Student: The target is the ribosomal silencing factor RsfS from Profftella: MNINKRQIMVIKILKDIKAQDIKVYDTSNLTNLFDRITIASGSSKRQINALAVSIRKNIKNINNNIVNIEGKKSSEWLLLDLGDIIIHIMNPYIRNMYNLEEIWGEKEIKFN

The starting binder is a nanobody, numbered sequentially along its chain: EVQLVESGGGLVQAGGSLRLSCVASGIDISSNMMAWYRQPPGNERDWVATIILRYPYYADSVKGRFTVSRDNAKNTLYLQMNSLEPEDTATYYCWDNARKIWGQGTLVTVSS

The two are predicted to dock like this:
């Protein structure tokens, strides 16, 4: 499965569970470990967990294995590593405080 | 009291290596986002590298030569600097993004 098909599946899940502010960045010039970041906001710990669990359930990583959910148990910030895509699901206050998108900057990829 | 203290700077010949350390006190350095900046003599502070959770990102000028990492057990952030060039001469600063605090800096001088 190519990266664009995997990306579309991620975005569909994020939209279906009503994540906010979904952004995708090309990070290939910033690191050699992966190619894209997908970041989205969830308004509650429950929504953030539901987003992460649904992605793990429906999407395999680049090696066709189950994706692990990384982060603290009651976390307002969870991460999924698909190999080529790293997904951040964050509370909007935490997302604004860290301002991760400053690092990724002008590399935004527009998806519908 | 919350403090970041950098060490490991010094004089090194071009092509050499140094490892910088940033020890945190009063805080848990396993915080989600830490960075290295540098200030060349007479210039403004420039971004060098950021680590978000376990994923590093680098400025173009250091990519492939520098590695950011951390050891949560030692509450320490590292910057491994290889293939040093005279243009890497600067005071290097550790930055905690969540708390908006800087370390005091450690001077690196790279001679020809």

What is the site like?

Tutor: It is largely hydrophobic. The target contributes Tyr98, Leu100, Ile103 and Trp104 from helices, Trp77, Leu79 and Ile86 from strands, and Leu30, Leu33 and Phe34 from loops, alongside the acidic Glu70 and Asp81. The nanobody meets it mainly through CDR2. All structures and binding outcomes here are computed, and none is measured in an assay.

Student: What happens with phenylalanine in place of the binder's Tyr55? That CDR2 tyrosine rests against the target's Phe34, Leu79 and Ile86 and hydrogen-bonds to its Asp81.

Tutor: Predicted binding is improved, making this the best design so far. The ring keeps its three hydrophobic partners but loses Asp81, while the binder's Asn32 gains a hydrogen bond to the target's Tyr98. The hydroxyl may not have repaid the cost of burying it.

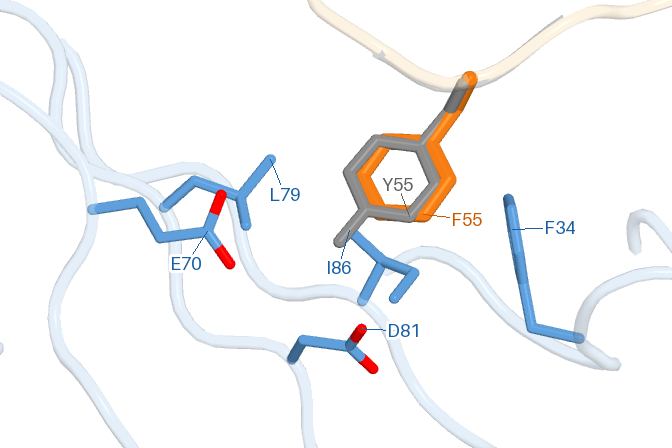
Phenylalanine in place of binder Tyr55, near target Phe34, Leu79, Asp81 and Ile86, with the old side chain gray, the new one orange and target residues blue. Only one of the repeated predictions is pictured each time, with dashes for its possible hydrogen bonds; only those that persist from model to model count as bonds in the text.

Student: And phenylalanine in place of the binder's Tyr57, also in CDR2, which touches the target's Leu30, Thr31, Phe34, Ile103 and Trp104?

Tutor: Predicted affinity falls sharply, and the nanobody cannot be placed reliably on the target. The hydroxyl seems to matter here, although the tyrosine's contacts include no hydrogen bond to explain why.

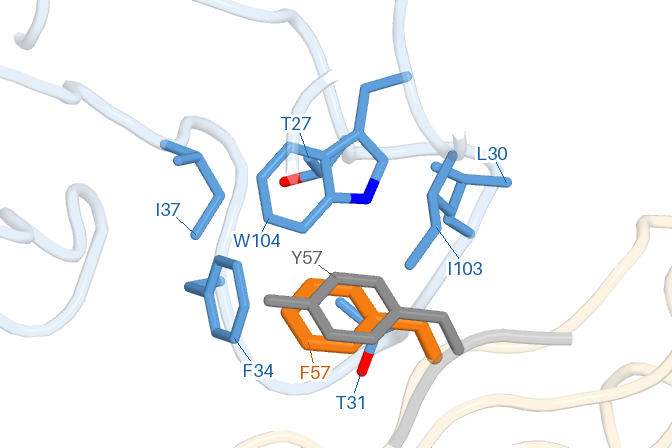
Phenylalanine in place of binder Tyr57, near target Leu30, Phe34, Ile103 and Trp104.

Student: What about isoleucine in place of the binder's new Phe55, against the target's Phe34, Leu79 and Ile86?

Tutor: This variant is expected to be a much weaker binder, and no dependable binding arrangement emerges. Isoleucine is hydrophobic too, but it is shorter and branched, so it probably cannot fill the space a flat ring does.

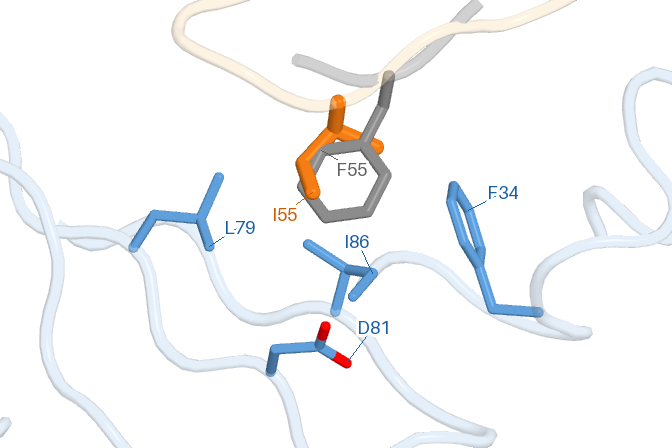
Isoleucine in place of binder Phe55, near target Phe34, Leu79 and Ile86.

Student: Suppose we put alanine in place of the binder's Tyr57, whose ring lies among the target's Leu30, Phe34, Ile103 and Trp104.

Tutor: The predicted effect is strongly negative, and the shape of the complex becomes uncertain. A methyl group presumably cannot bridge the target's loop and helix as tyrosine does.

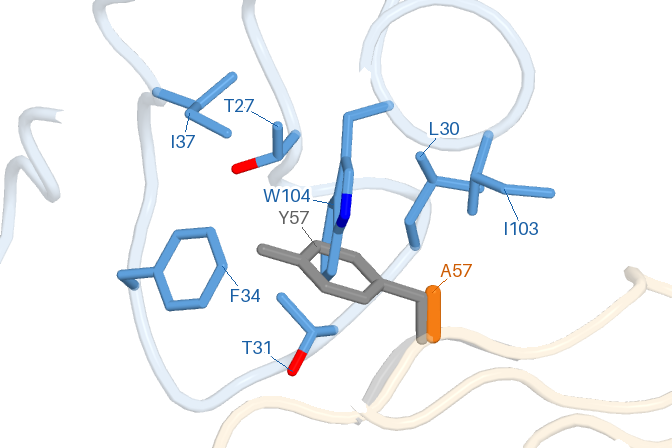
Alanine in place of binder Tyr57, near target Leu30, Phe34, Ile103 and Trp104.

Student: In the binder's CDR3, how do glutamine in place of Asn97 and proline in place of Ala98 fare together? Both original residues touch the target's Tyr98.

Tutor: Predicted affinity rises, and the pair joins Phe55 in the best design so far. Both still touch that tyrosine, and glutamine adds a hydrogen bond to its backbone. The longer amide may reach better, and proline may stiffen the loop, but neither mutation can be credited alone.

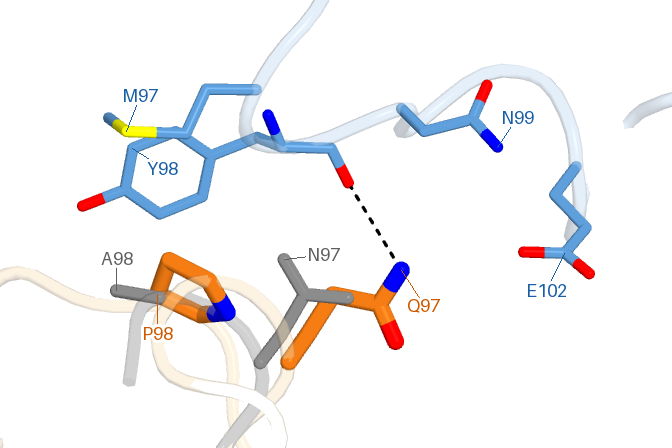
Glutamine in place of binder Asn97 and proline in place of Ala98, near target Met97, Tyr98 and Asn99.

Student: The binder's Ile52, in CDR2, contacts the target's Trp77 and Leu100. What does phenylalanine in its place do?

Tutor: Predicted binding is greatly reduced. The ring keeps both partners and also reaches the target's His88 and Tyr98, so touching more is no guarantee of improvement. Its bulk may keep neighboring residues from settling.

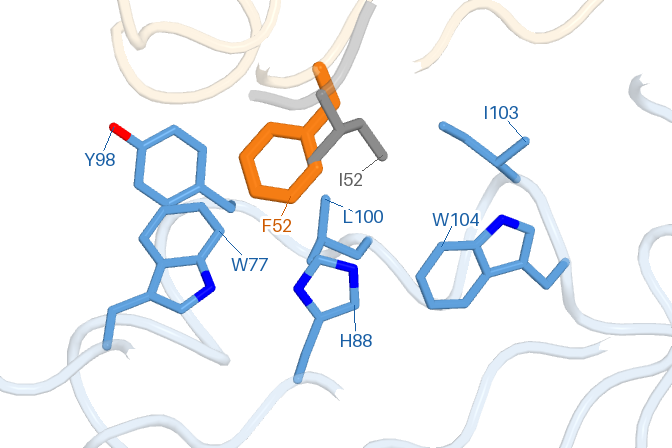
Phenylalanine in place of binder Ile52, near target Trp77, His88, Tyr98 and Leu100.

Student: What of aspartate in place of the binder's Ser31, with phenylalanine in place of its Tyr57? The CDR1 serine has no consistent partner, while the tyrosine occupies the target's patch around Leu30 and Trp104.

Tutor: The pair is expected to make a far weaker binder. Aspartate meets the target's Lys72. The ring gains the target's Thr27 and Ile37 but loses Ile103, and the binder's Asn32 leaves the target's Tyr98. Given the earlier Phe57 variant, the aspartate need not be to blame.

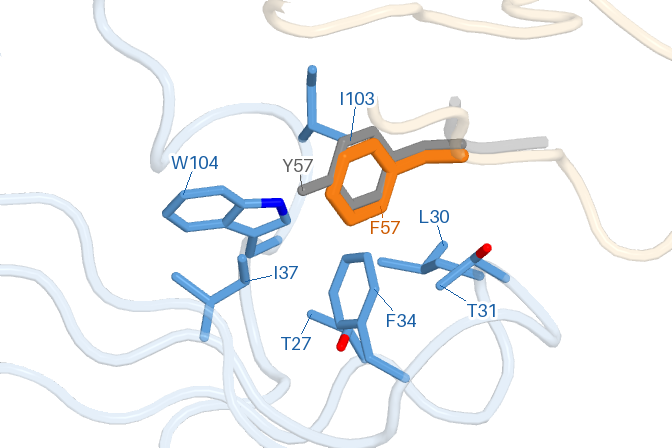
Phenylalanine in place of binder Tyr57, near target Thr27, Leu30, Phe34, Ile37 and Ile103.

Student: Then what about phenylalanine in place of Tyr57 alone, in that same patch, now that the binder carries the CDR3 mutations?

Tutor: Predicted affinity again drops steeply. The ring picks up the target's Thr27 and lets go of Ile103, suggesting that it sits differently without the hydroxyl. This mutation is enough for a large predicted loss without Asp31.

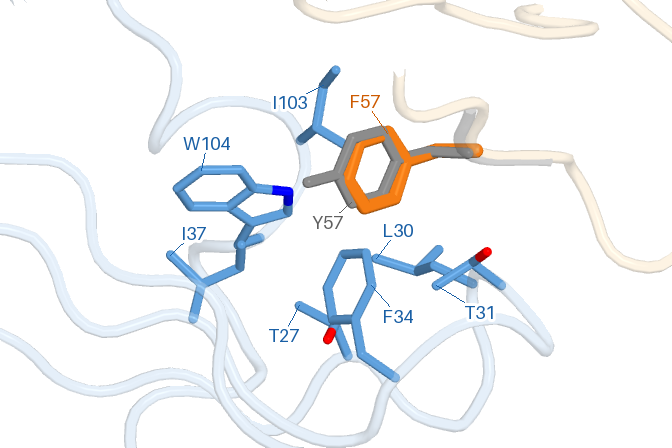
Phenylalanine in place of binder Tyr57, near target Thr27, Leu30, Ile103 and Trp104.

Student: How about aspartate in place of the binder's Asn32, a CDR1 residue lying against the target's Tyr98?

Tutor: The predicted effect is negative. Aspartate hydrogen-bonds to that tyrosine, but a charged group is costlier to pull out of water than an amide, which may outweigh the bond.

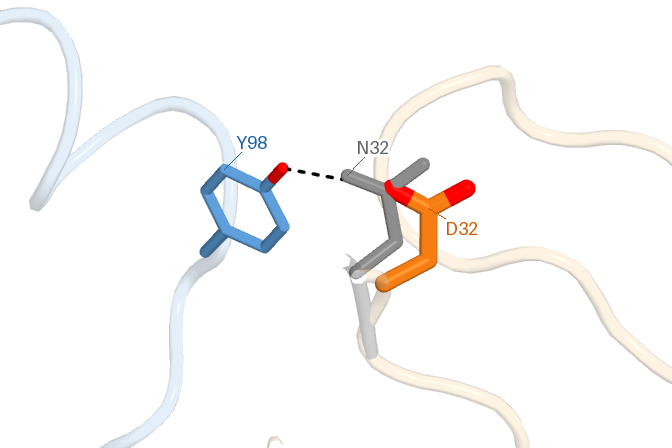
Aspartate in place of binder Asn32, near target Tyr98.

Student: Consider serine in place of the binder's Ile52, with arginine in place of its Tyr57. The isoleucine touches the target's Trp77 and Leu100, and the tyrosine its Leu30, Thr31, Phe34, Ile103 and Trp104.

Tutor: Predicted binding is severely reduced, with no trustworthy placement of the nanobody. A small polar residue and a charged one probably suit these greasy surfaces poorly, though their effects cannot be separated.

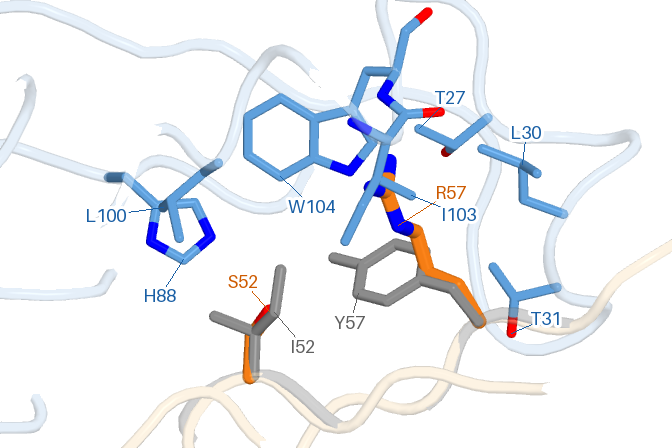
Arginine in place of binder Tyr57 and serine in place of Ile52, laid onto the earlier design's pose near target Leu30, Leu100, Ile103 and Trp104.

Student: The binder's Leu53, in CDR2, leans on the target's Trp77 and Leu79. What happens with threonine in its place?

Tutor: This variant is expected to be a weaker binder. Threonine only grazes those two residues, and is likely too short and polar to cover them.

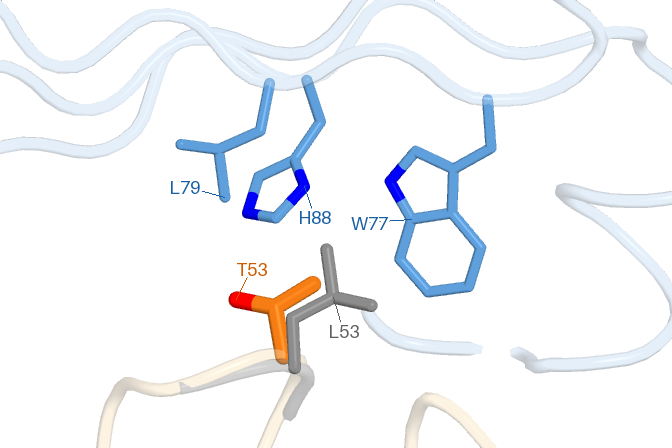
Threonine in place of binder Leu53, near target Trp77 and Leu79.

Student: And phenylalanine in place of that Leu53, facing the target's Trp77 and Leu79?

Tutor: The predicted effect is positive, so Phe53 is carried into the best design so far. It keeps both partners and extends to the target's Glu70 and Gly71. The broader cover apparently outweighs contacts lost elsewhere: the binder's Asn32 eases away from the target's Tyr98, and its framework Trp47 from the target's Leu30 and Ile103.

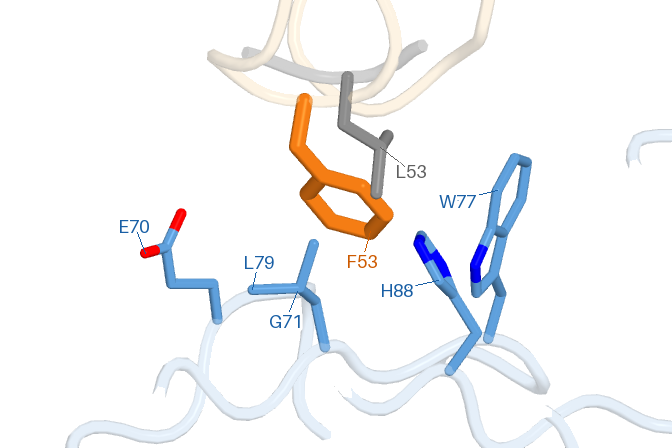
Phenylalanine in place of binder Leu53, near target Glu70, Gly71, Trp77 and Leu79.

Student: With Phe53 present, the binder's Tyr57 touches the target's Leu30, Phe34, Ile103 and Trp104. How does phenylalanine in its place fare now?

Tutor: Predicted affinity falls, though less steeply than before. The ring keeps all those partners, and the binder's Asn32 returns to the target's Tyr98. The contacts therefore do not explain the persistent preference for tyrosine.

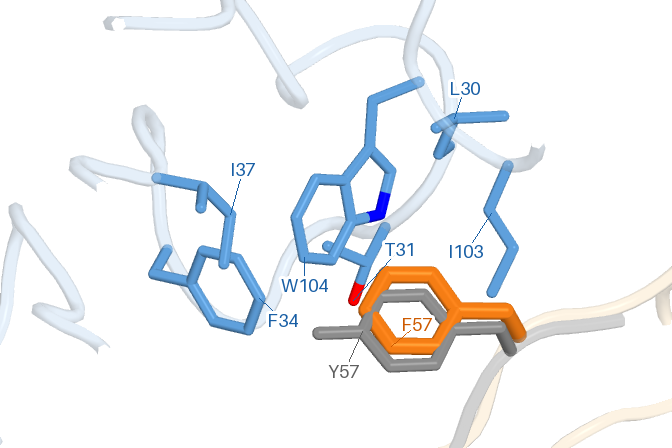
Phenylalanine in place of binder Tyr57, near target Leu30, Phe34, Ile103 and Trp104.

Student: What about phenylalanine in place of the binder's Pro56, the CDR2 residue beside the target's Leu33?

Tutor: A much weaker binder is expected. The new ring finds no lasting contact with the target. Proline restricts the backbone, so it may also help hold the binder's flanking Phe55 and Tyr57 in position.

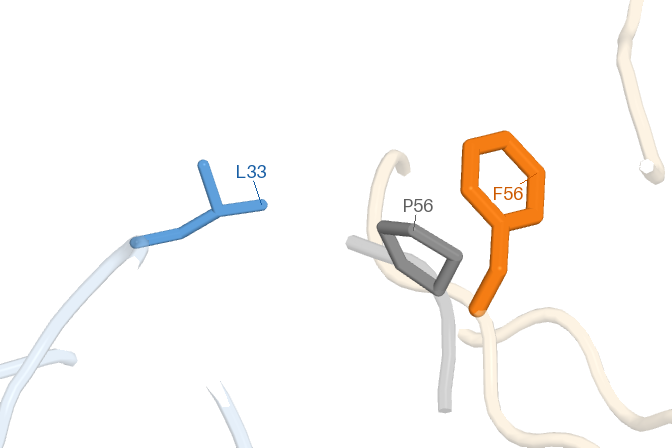
Phenylalanine in place of binder Pro56, near target Leu33.

Student: Take aspartate in place of the binder's Asn32, plus serine in place of its Arg54. The asparagine just brushes the target's Tyr98, while the CDR2 arginine forms salt bridges with the target's Glu70 and Asp81.

Tutor: The predicted effect is heavily negative. Aspartate gains a salt bridge to the target's Lys72 and a hydrogen bond to its Tyr98, but serine offers only a hydrogen bond to Glu70. The binder's Met33 and Trp47 gain contact with the target's Ile103, while its Tyr57 loses it. Leaving the acidic pair without a positive partner is a plausible cause, but Asp32 was unfavorable alone earlier and may share the blame.

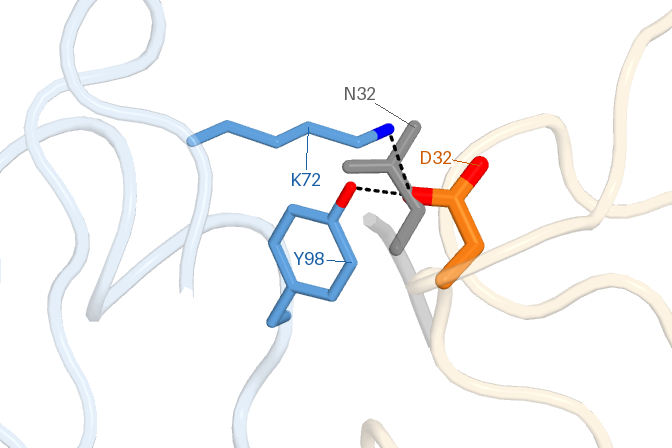
Aspartate in place of binder Asn32, near target Lys72 and Tyr98.

Student: What about glutamate in place of the binder's Tyr57, with threonine in place of its Pro98? The first touches the target's Leu30, Phe34, Ile103 and Trp104, and the second its Tyr98.

Tutor: Predicted binding is drastically reduced, and the nanobody's position is left unresolved. A charge in that hydrophobic patch is likely costly, though losing the proline could contribute.

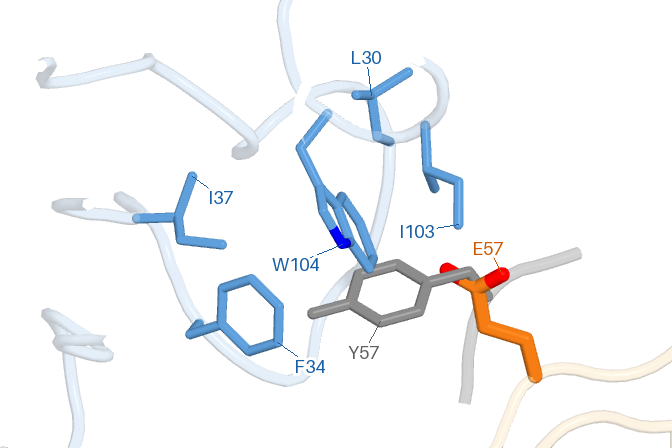
Glutamate in place of binder Tyr57, near target Leu30, Phe34, Ile103 and Trp104.

Student: And tyrosine in place of the binder's Phe53, which covers the target's Glu70, Gly71, Trp77 and Leu79?

Tutor: Predicted affinity falls. Tyrosine keeps those contacts and hydrogen-bonds to the backbone of the target's Trp77, while the binder's Pro98 gains the target's Met97. As at position 55, the bond may not pay for taking a hydroxyl out of water.

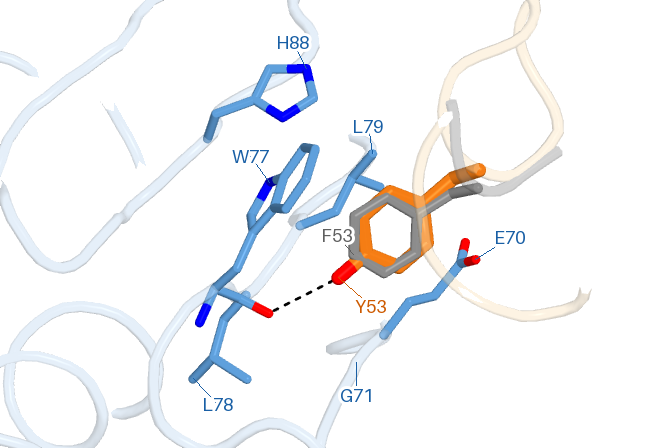
Tyrosine in place of binder Phe53, near target Glu70, Gly71, Trp77 and Leu79.

Student: Which design comes out best overall?

Tutor: The one carrying Phe53, Phe55, Gln97 and Pro98. It is expected to be a much stronger binder than the start, and its interface is predicted with confidence. Its sequence is: EVQLVESGGGLVQAGGSLRLSCVASGIDISSNMMAWYRQPPGNERDWVATIIFRFPYYADSVKGRFTVSRDNAKNTLYLQMNSLEPEDTATYYCWDQPRKIWGQGTLVTVSS

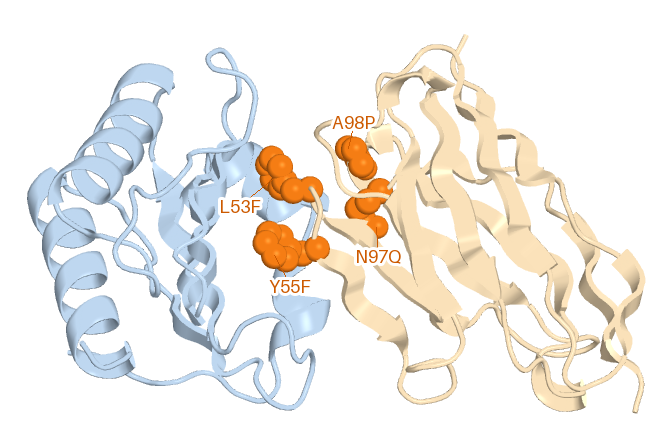
The whole final complex, with the target pale blue, the binder pale orange and side chains that differ from the start as orange spheres.

Student: So what does this target want from a binder?

Tutor: The predictions favor an interface carried by the binder's CDR2 positions 52 to 57. They prefer compact isoleucine at 52, against the target's Trp77 and Leu100, and phenylalanines at 53 and 55, covering its Trp77, Leu79, Phe34 and Ile86. They retain proline at 56 and tyrosine, hydroxyl included, at 57, between the target's Leu30 and Phe34 and its Ile103 and Trp104. Arginine at 54 complements the target's Glu70 and Asp81, though its role is never isolated. In CDR3, the binder's Gln97 and Pro98 are favored as a pair against the target's Tyr98.

The predictions argue against a bulky ring at binder positions 52 or 56, smaller side chains or tyrosine at 53 and 55, aspartate at 32, and every replacement tried for Tyr57. An extra hydrogen bond does not by itself improve predicted binding here.